# A helical minibinder against a Massilia host attachment protein

A tryptophan on a loop near the C terminus is the most distinctive residue of this site on the host attachment protein from Massilia. A phenylalanine sits next to it, and a helix rich in polar side chains follows.

Target sequence: MREKRMQTTWVIAADSSRARIFELEQDTSHLLEIEDMVNPEGRQTEREIEANQQHDVEMFSKQLGHYIDKACVEHRFDALTVIAPPKFLGLIRENLSDQSRRAVQEEIPKDIAWFEGHQIEEYLKARPH

Starting binder: HMKKKELEKEIKLLKKIIVMLIDIMEDIRKNGGDSGEAQERIKILPAILDAVIARLKEVEAQL

The binder has 63 residues, so anything numbered higher belongs to the target. Its first helix lies across Trp114, Phe115, Tyr123 and Ala126 and forms salt bridges with Lys110. Its second helix meets His118, Gln119 and Glu122. Every structure and outcome here comes from a model's prediction, and none from an experiment.

## Ile22Val

Ile22Val improves predicted binding and becomes the current lead. Valine, on the first helix, rests against Phe115 and Tyr123 just as isoleucine does. With the partners unchanged, the likely inference is that one methylene less fits this aromatic surface more comfortably. Binder Lys57 also no longer sits near the like-charged Lys125.

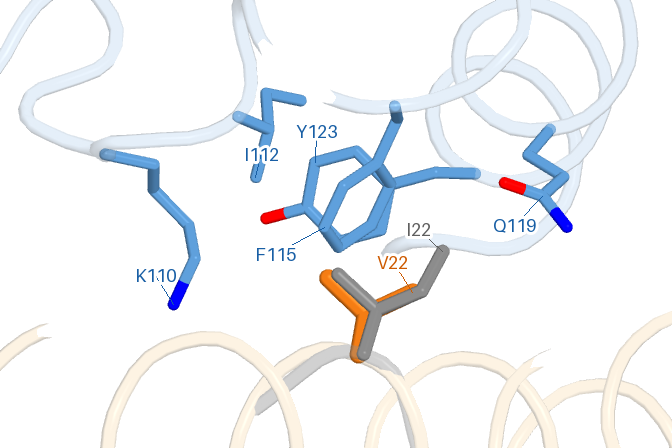
Ile22Val beside target Phe115, Gln119 and Tyr123, with the old side chain gray, the new one orange and the target's residues blue. The close-ups each come from a single predicted structure, whose polar contacts are dashed; the description keeps to bonds found in a majority of the models.

## Ile44Ala

Ile44Ala leaves predicted binding unchanged and is not kept. Neither side chain at this second-helix position makes lasting contact with the target. Binder Val19 loses touch with Arg127, at no apparent cost.

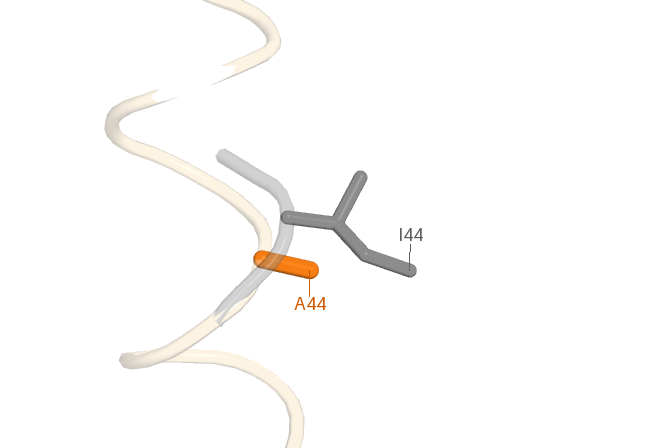
Ile44Ala, with no target residue close enough to draw.

## Lys15Phe, Val22Tyr and Met25Ile

Together, Lys15Phe, Val22Tyr and Met25Ile rank far lower, and all are dropped. In the current lead, Lys15 lies on Ala126, Val22 on Phe115 and Tyr123, and Met25 on Trp114 and Phe115. The model cannot place the mutant reliably, so there are no new contacts to read. Crowding by tyrosine at 22 is plausible, but the three changes cannot be separated.

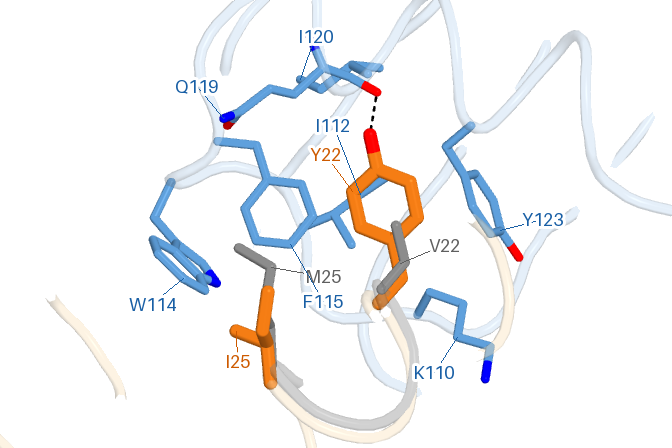
Val22Tyr and Met25Ile with target Trp114, Phe115 and Tyr123.

## Met25Phe

Met25Phe alone is expected to hurt badly and is discarded. Methionine reaches both Trp114 and Phe115, whereas phenylalanine keeps only Trp114. Binder Glu26 also stops packing against Asp111, and Val19 against Arg127, although Leu49 picks up Phe115. In these surroundings, a rigid ring seems to follow the target loop less well than a flexible chain.

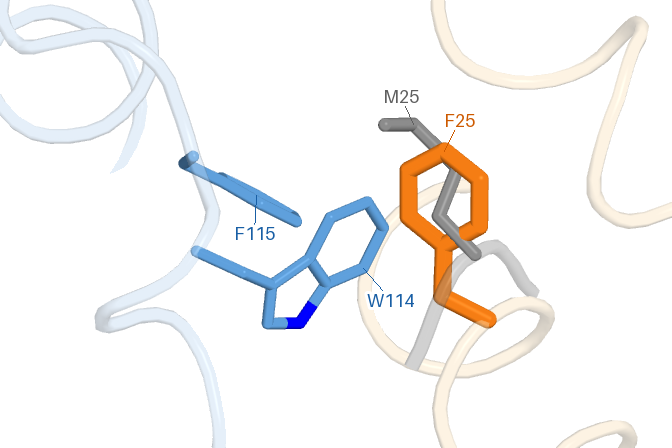
Met25Phe beside target Trp114 and Phe115.

## Ile24Ala

Ile24Ala ranks level with the current lead, which stays. Although it is next to Met25 in sequence, this position has no stable target partner before or after the change.

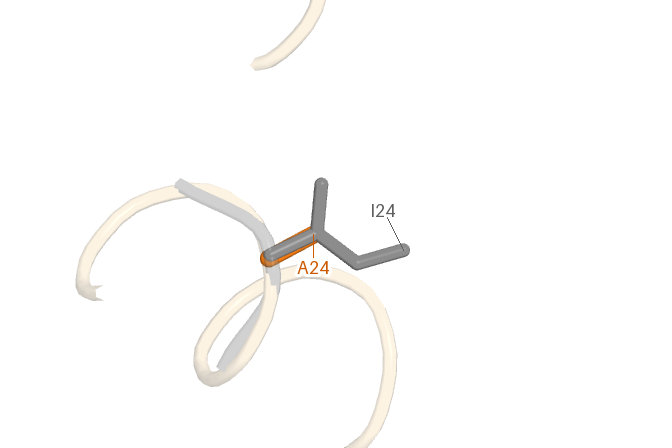
Ile24Ala, with no target residue in range.

## Asp27Phe

Asp27Phe is expected neither to help nor to hurt, and is set aside. Like the aspartate, the ring finds no regular partner on the target, so the added hydrophobic surface goes unused. Val19 again lets go of Arg127.

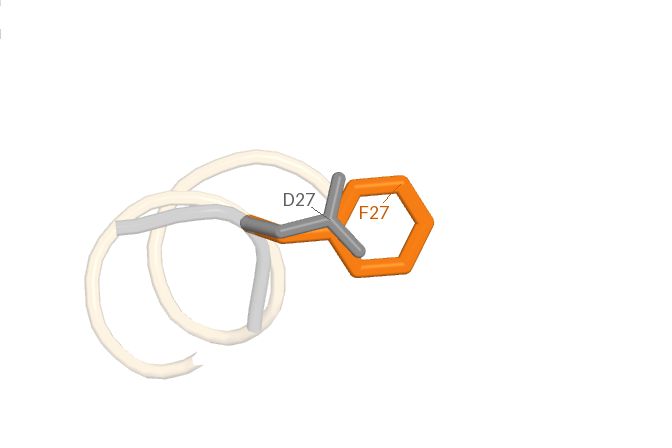
Asp27Phe, with no target residue nearby to show.

## Leu56Trp

With Leu56Trp, predicted binding is unchanged, so leucine stays. Leucine, on the second helix, only grazes Glu122, while tryptophan lies against Lys125 and Ala126. However, Val19 loses Ala126 and Arg127, and Lys57 comes close to Lys125 again. The gains and losses may simply cancel.

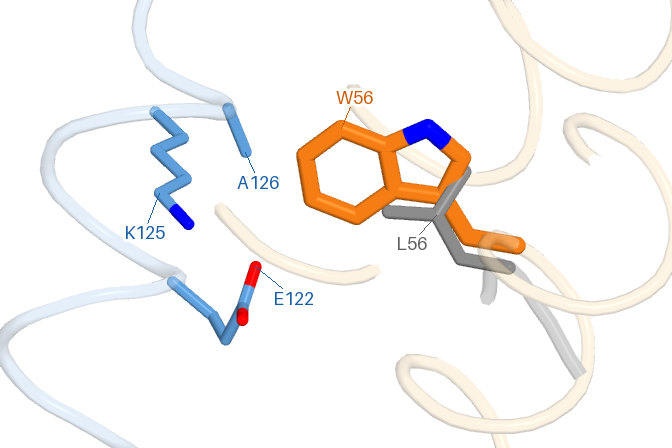
Leu56Trp beside target Glu122, Lys125 and Ala126.

## Val19Met, Met25Phe and Pro46Met

The mutant carrying Val19Met, Met25Phe and Pro46Met ranks about the same and is not carried forward. Met19 adds Tyr123 to valine's contacts with Ala126 and Arg127. Met46 reaches Trp114, Phe115 and Gln119, where proline just brushes Gln119. Phe25 now touches both Trp114 and Phe115, and the large penalty it carries alone is not seen. Its cost evidently depends on the neighbours, though we cannot say which methionine compensates.

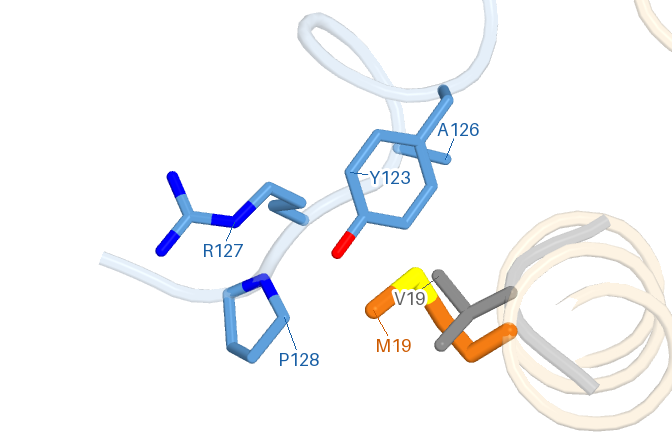
Val19Met beside target Tyr123, Ala126 and Arg127.

## Arg29His, Lys30Ile and Leu56Lys

Arg29His, Lys30Ile and Leu56Lys together are expected to help, and this mutant becomes the current lead. On the first helix, His29 keeps arginine's contact with Trp114, and Ile30 meets Asp111, where lysine has no steady partner. On the second, Lys56 turns a glancing contact with Glu122 into a salt bridge. That charge pairing is an attractive explanation, but no mutant isolates it.

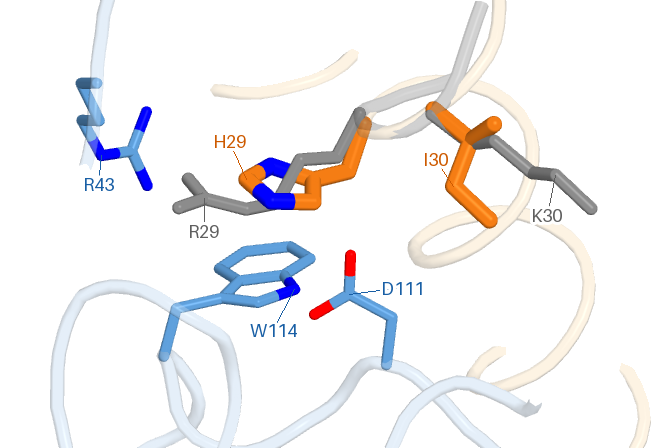
Arg29His and Lys30Ile with the target's Arg43, Asp111 and Trp114.

## Lys57Leu

Lys57Leu makes no appreciable difference to predicted binding and is not adopted. The lysine's salt bridge to Glu122 gives way to a marginal leucine contact. Lys56 pairs with the same glutamate, which probably makes Lys57 dispensable.

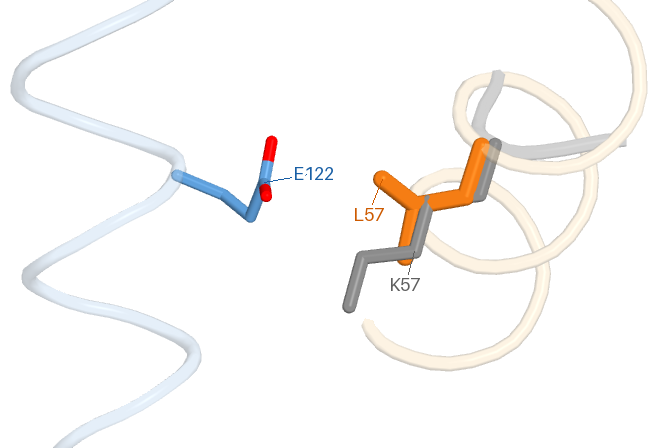
Lys57Leu beside target Glu122.

## Val19Phe

Val19Phe is less likely to bind, by the model, so valine stays. Phenylalanine retains Tyr123, Ala126 and Arg127 and adds Pro128, so the contacts do not explain the drop. The flexible methionine was tolerated here, albeit with other changes, which suggests that the bulky, rigid ring fits awkwardly.

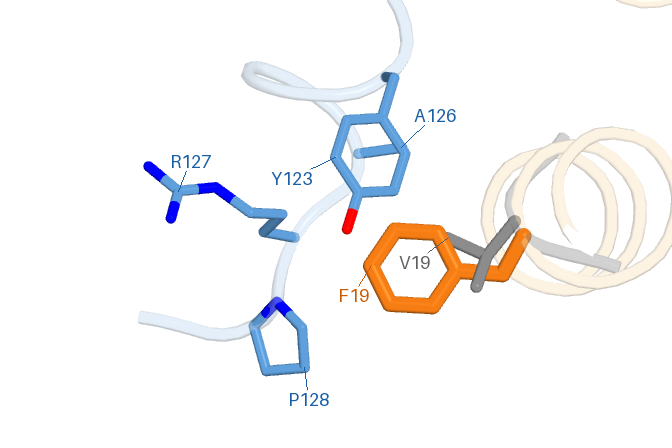
Val19Phe beside target Tyr123, Ala126, Arg127 and Pro128.

## Asp34Lys

Asp34Lys ranks alongside the current lead and does not replace it. The charge reversal falls in the loop between the binder's helices, where neither residue engages the target consistently. Binder Ile42 slips off Trp114 without an evident penalty.

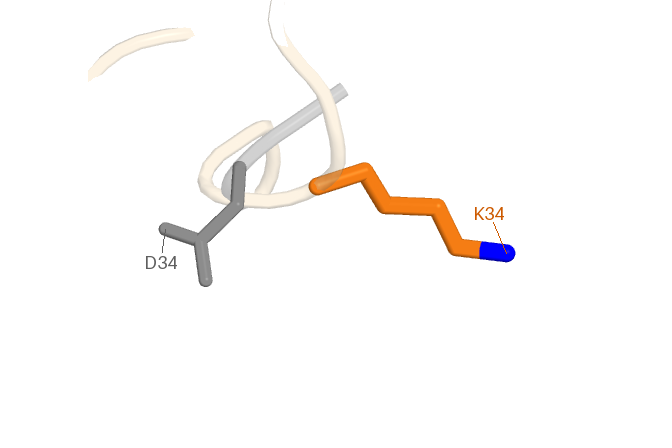
Asp34Lys, with no target residue close enough to appear.

## His1Asn, Leu13Glu and Lys57Leu

Predicted binding is unchanged by His1Asn, Leu13Glu and Lys57Leu, and none is kept. The N terminus and position 13 of the first helix have no persistent target contact in either form. Leu57 again gives up the salt bridge to Glu122, consistent with that pairing being redundant.

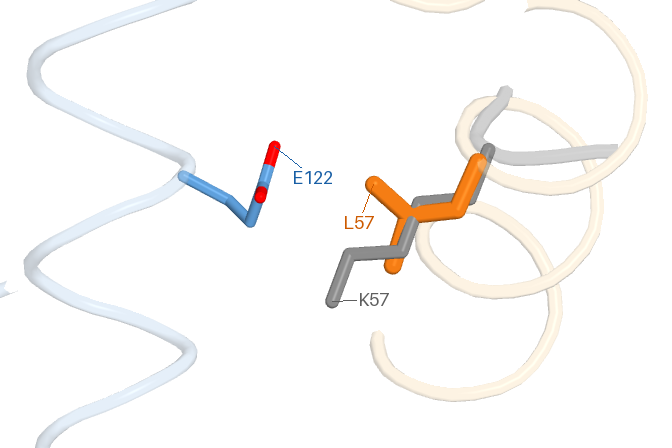
Lys57Leu in this mutant, beside target Glu122.

## Lys15Val, Val22Leu and Lys56Asn

Lys15Val, Val22Leu and Lys56Asn sharply reduce predicted binding, and the current lead stands. No trustworthy complex emerges. The changes alter the residue on Ala126, enlarge the one against Phe115 and Tyr123, and remove a charge that pairs with Glu122. Both mutants that the model cannot place enlarge position 22, but both also replace Lys15, so the blame remains open.

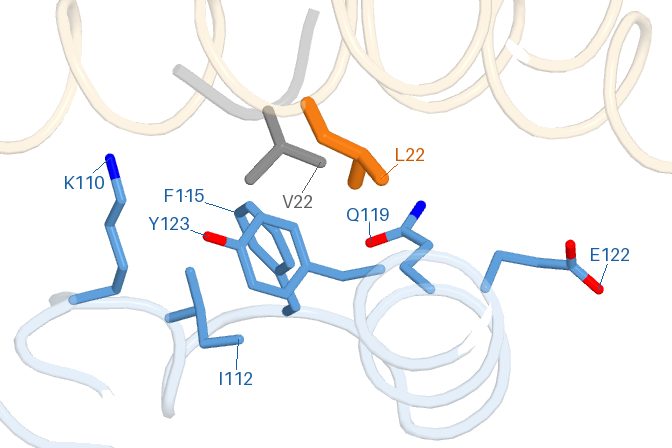
Val22Leu with target Phe115, Gln119, Glu122 and Tyr123.

## Pro46Asn

Pro46Asn ranks higher and becomes the current lead. Proline scarcely reaches Gln119, whereas asparagine hydrogen-bonds to it. Leu49 gains contact with Phe115, while Lys57 loses its salt bridge to Glu122. The new hydrogen bond is a likely source of the gain. Removing a proline from within the second helix may contribute too, since it restores a backbone NH.

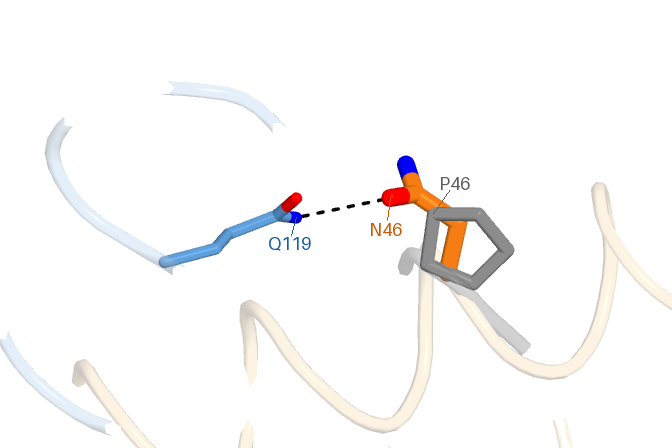
Pro46Asn beside target Gln119.

## Asp23Tyr, Met25Ser and His29Ile

Asp23Tyr, Met25Ser and His29Ile make the design much less likely to bind, by the model, and are dropped. Tyr23 trades the salt bridge to Lys110 for packing against Lys110 and Tyr123. Ser25 still touches Trp114 and Phe115 but offers little nonpolar surface, and Ile29 stays on Trp114. Asn46 also loses its hydrogen bond to Gln119. The lost polar interactions and thinner cover on the aromatic rings could each contribute.

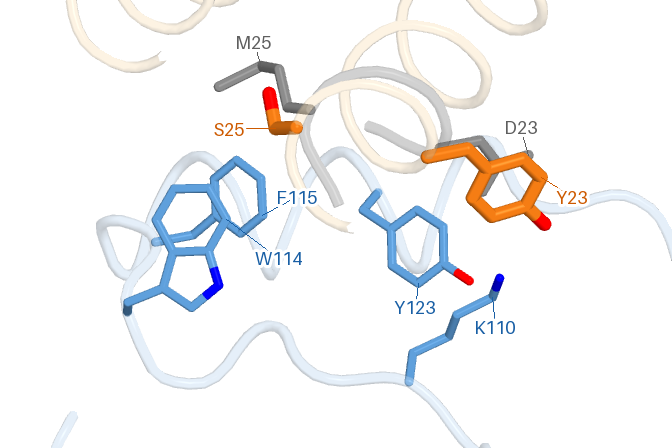
Met25Ser and Asp23Tyr with target Lys110, Trp114, Phe115 and Tyr123.

## What this target wants

The best design carries Ile22Val, Arg29His, Lys30Ile, Pro46Asn and Leu56Lys. It ranks far higher than the start, and its interface is predicted with confidence.

Final binder: HMKKKELEKEIKLLKKIIVMLVDIMEDIHINGGDSGEAQERIKILNAILDAVIARKKEVEAQL

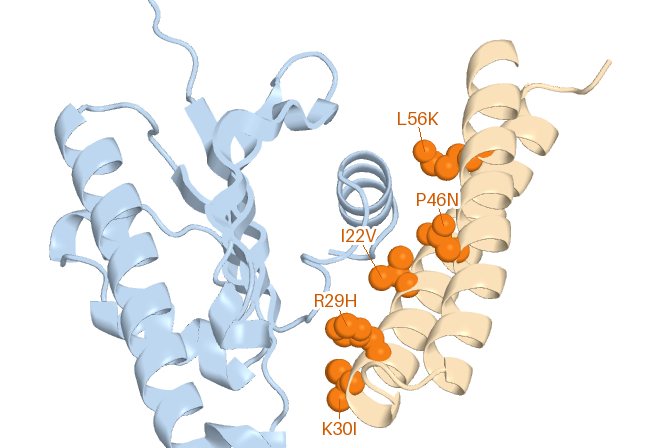
The whole final complex, with the target pale blue, the binder pale orange and the side chains that differ from the start as orange spheres.

The predictions favor modest nonpolar side chains over the target's aromatic patch. Val22 sits on Phe115 and Tyr123, flexible Met25 spans Trp114 and Phe115, and Val19 lies along Tyr123, Ala126 and Arg127. Lys15 and Ile18 cover Ala126, His29 and Ile42 flank Trp114, and Leu49 and Ile53 pack against Gln119.

Around that patch, they favor matched polar partners: acidic Asp23 and Glu26 for Lys110, Asn46 to hydrogen-bond with Gln119, Asp50 for His118 and Gln119, and a lysine for Glu122, here at 56. Positions 24, 27, 34 and 44 tolerate the changes tried but offer no predicted gain.

The model argues against phenylalanine as a lone change at 19 or 25. Less certainly, because these were tested only in combination, it argues against enlarging 22, replacing Lys15, shrinking 25 to serine or removing the acid at 23. On this surface, the predictions reward fit and polar pairing more than added bulk.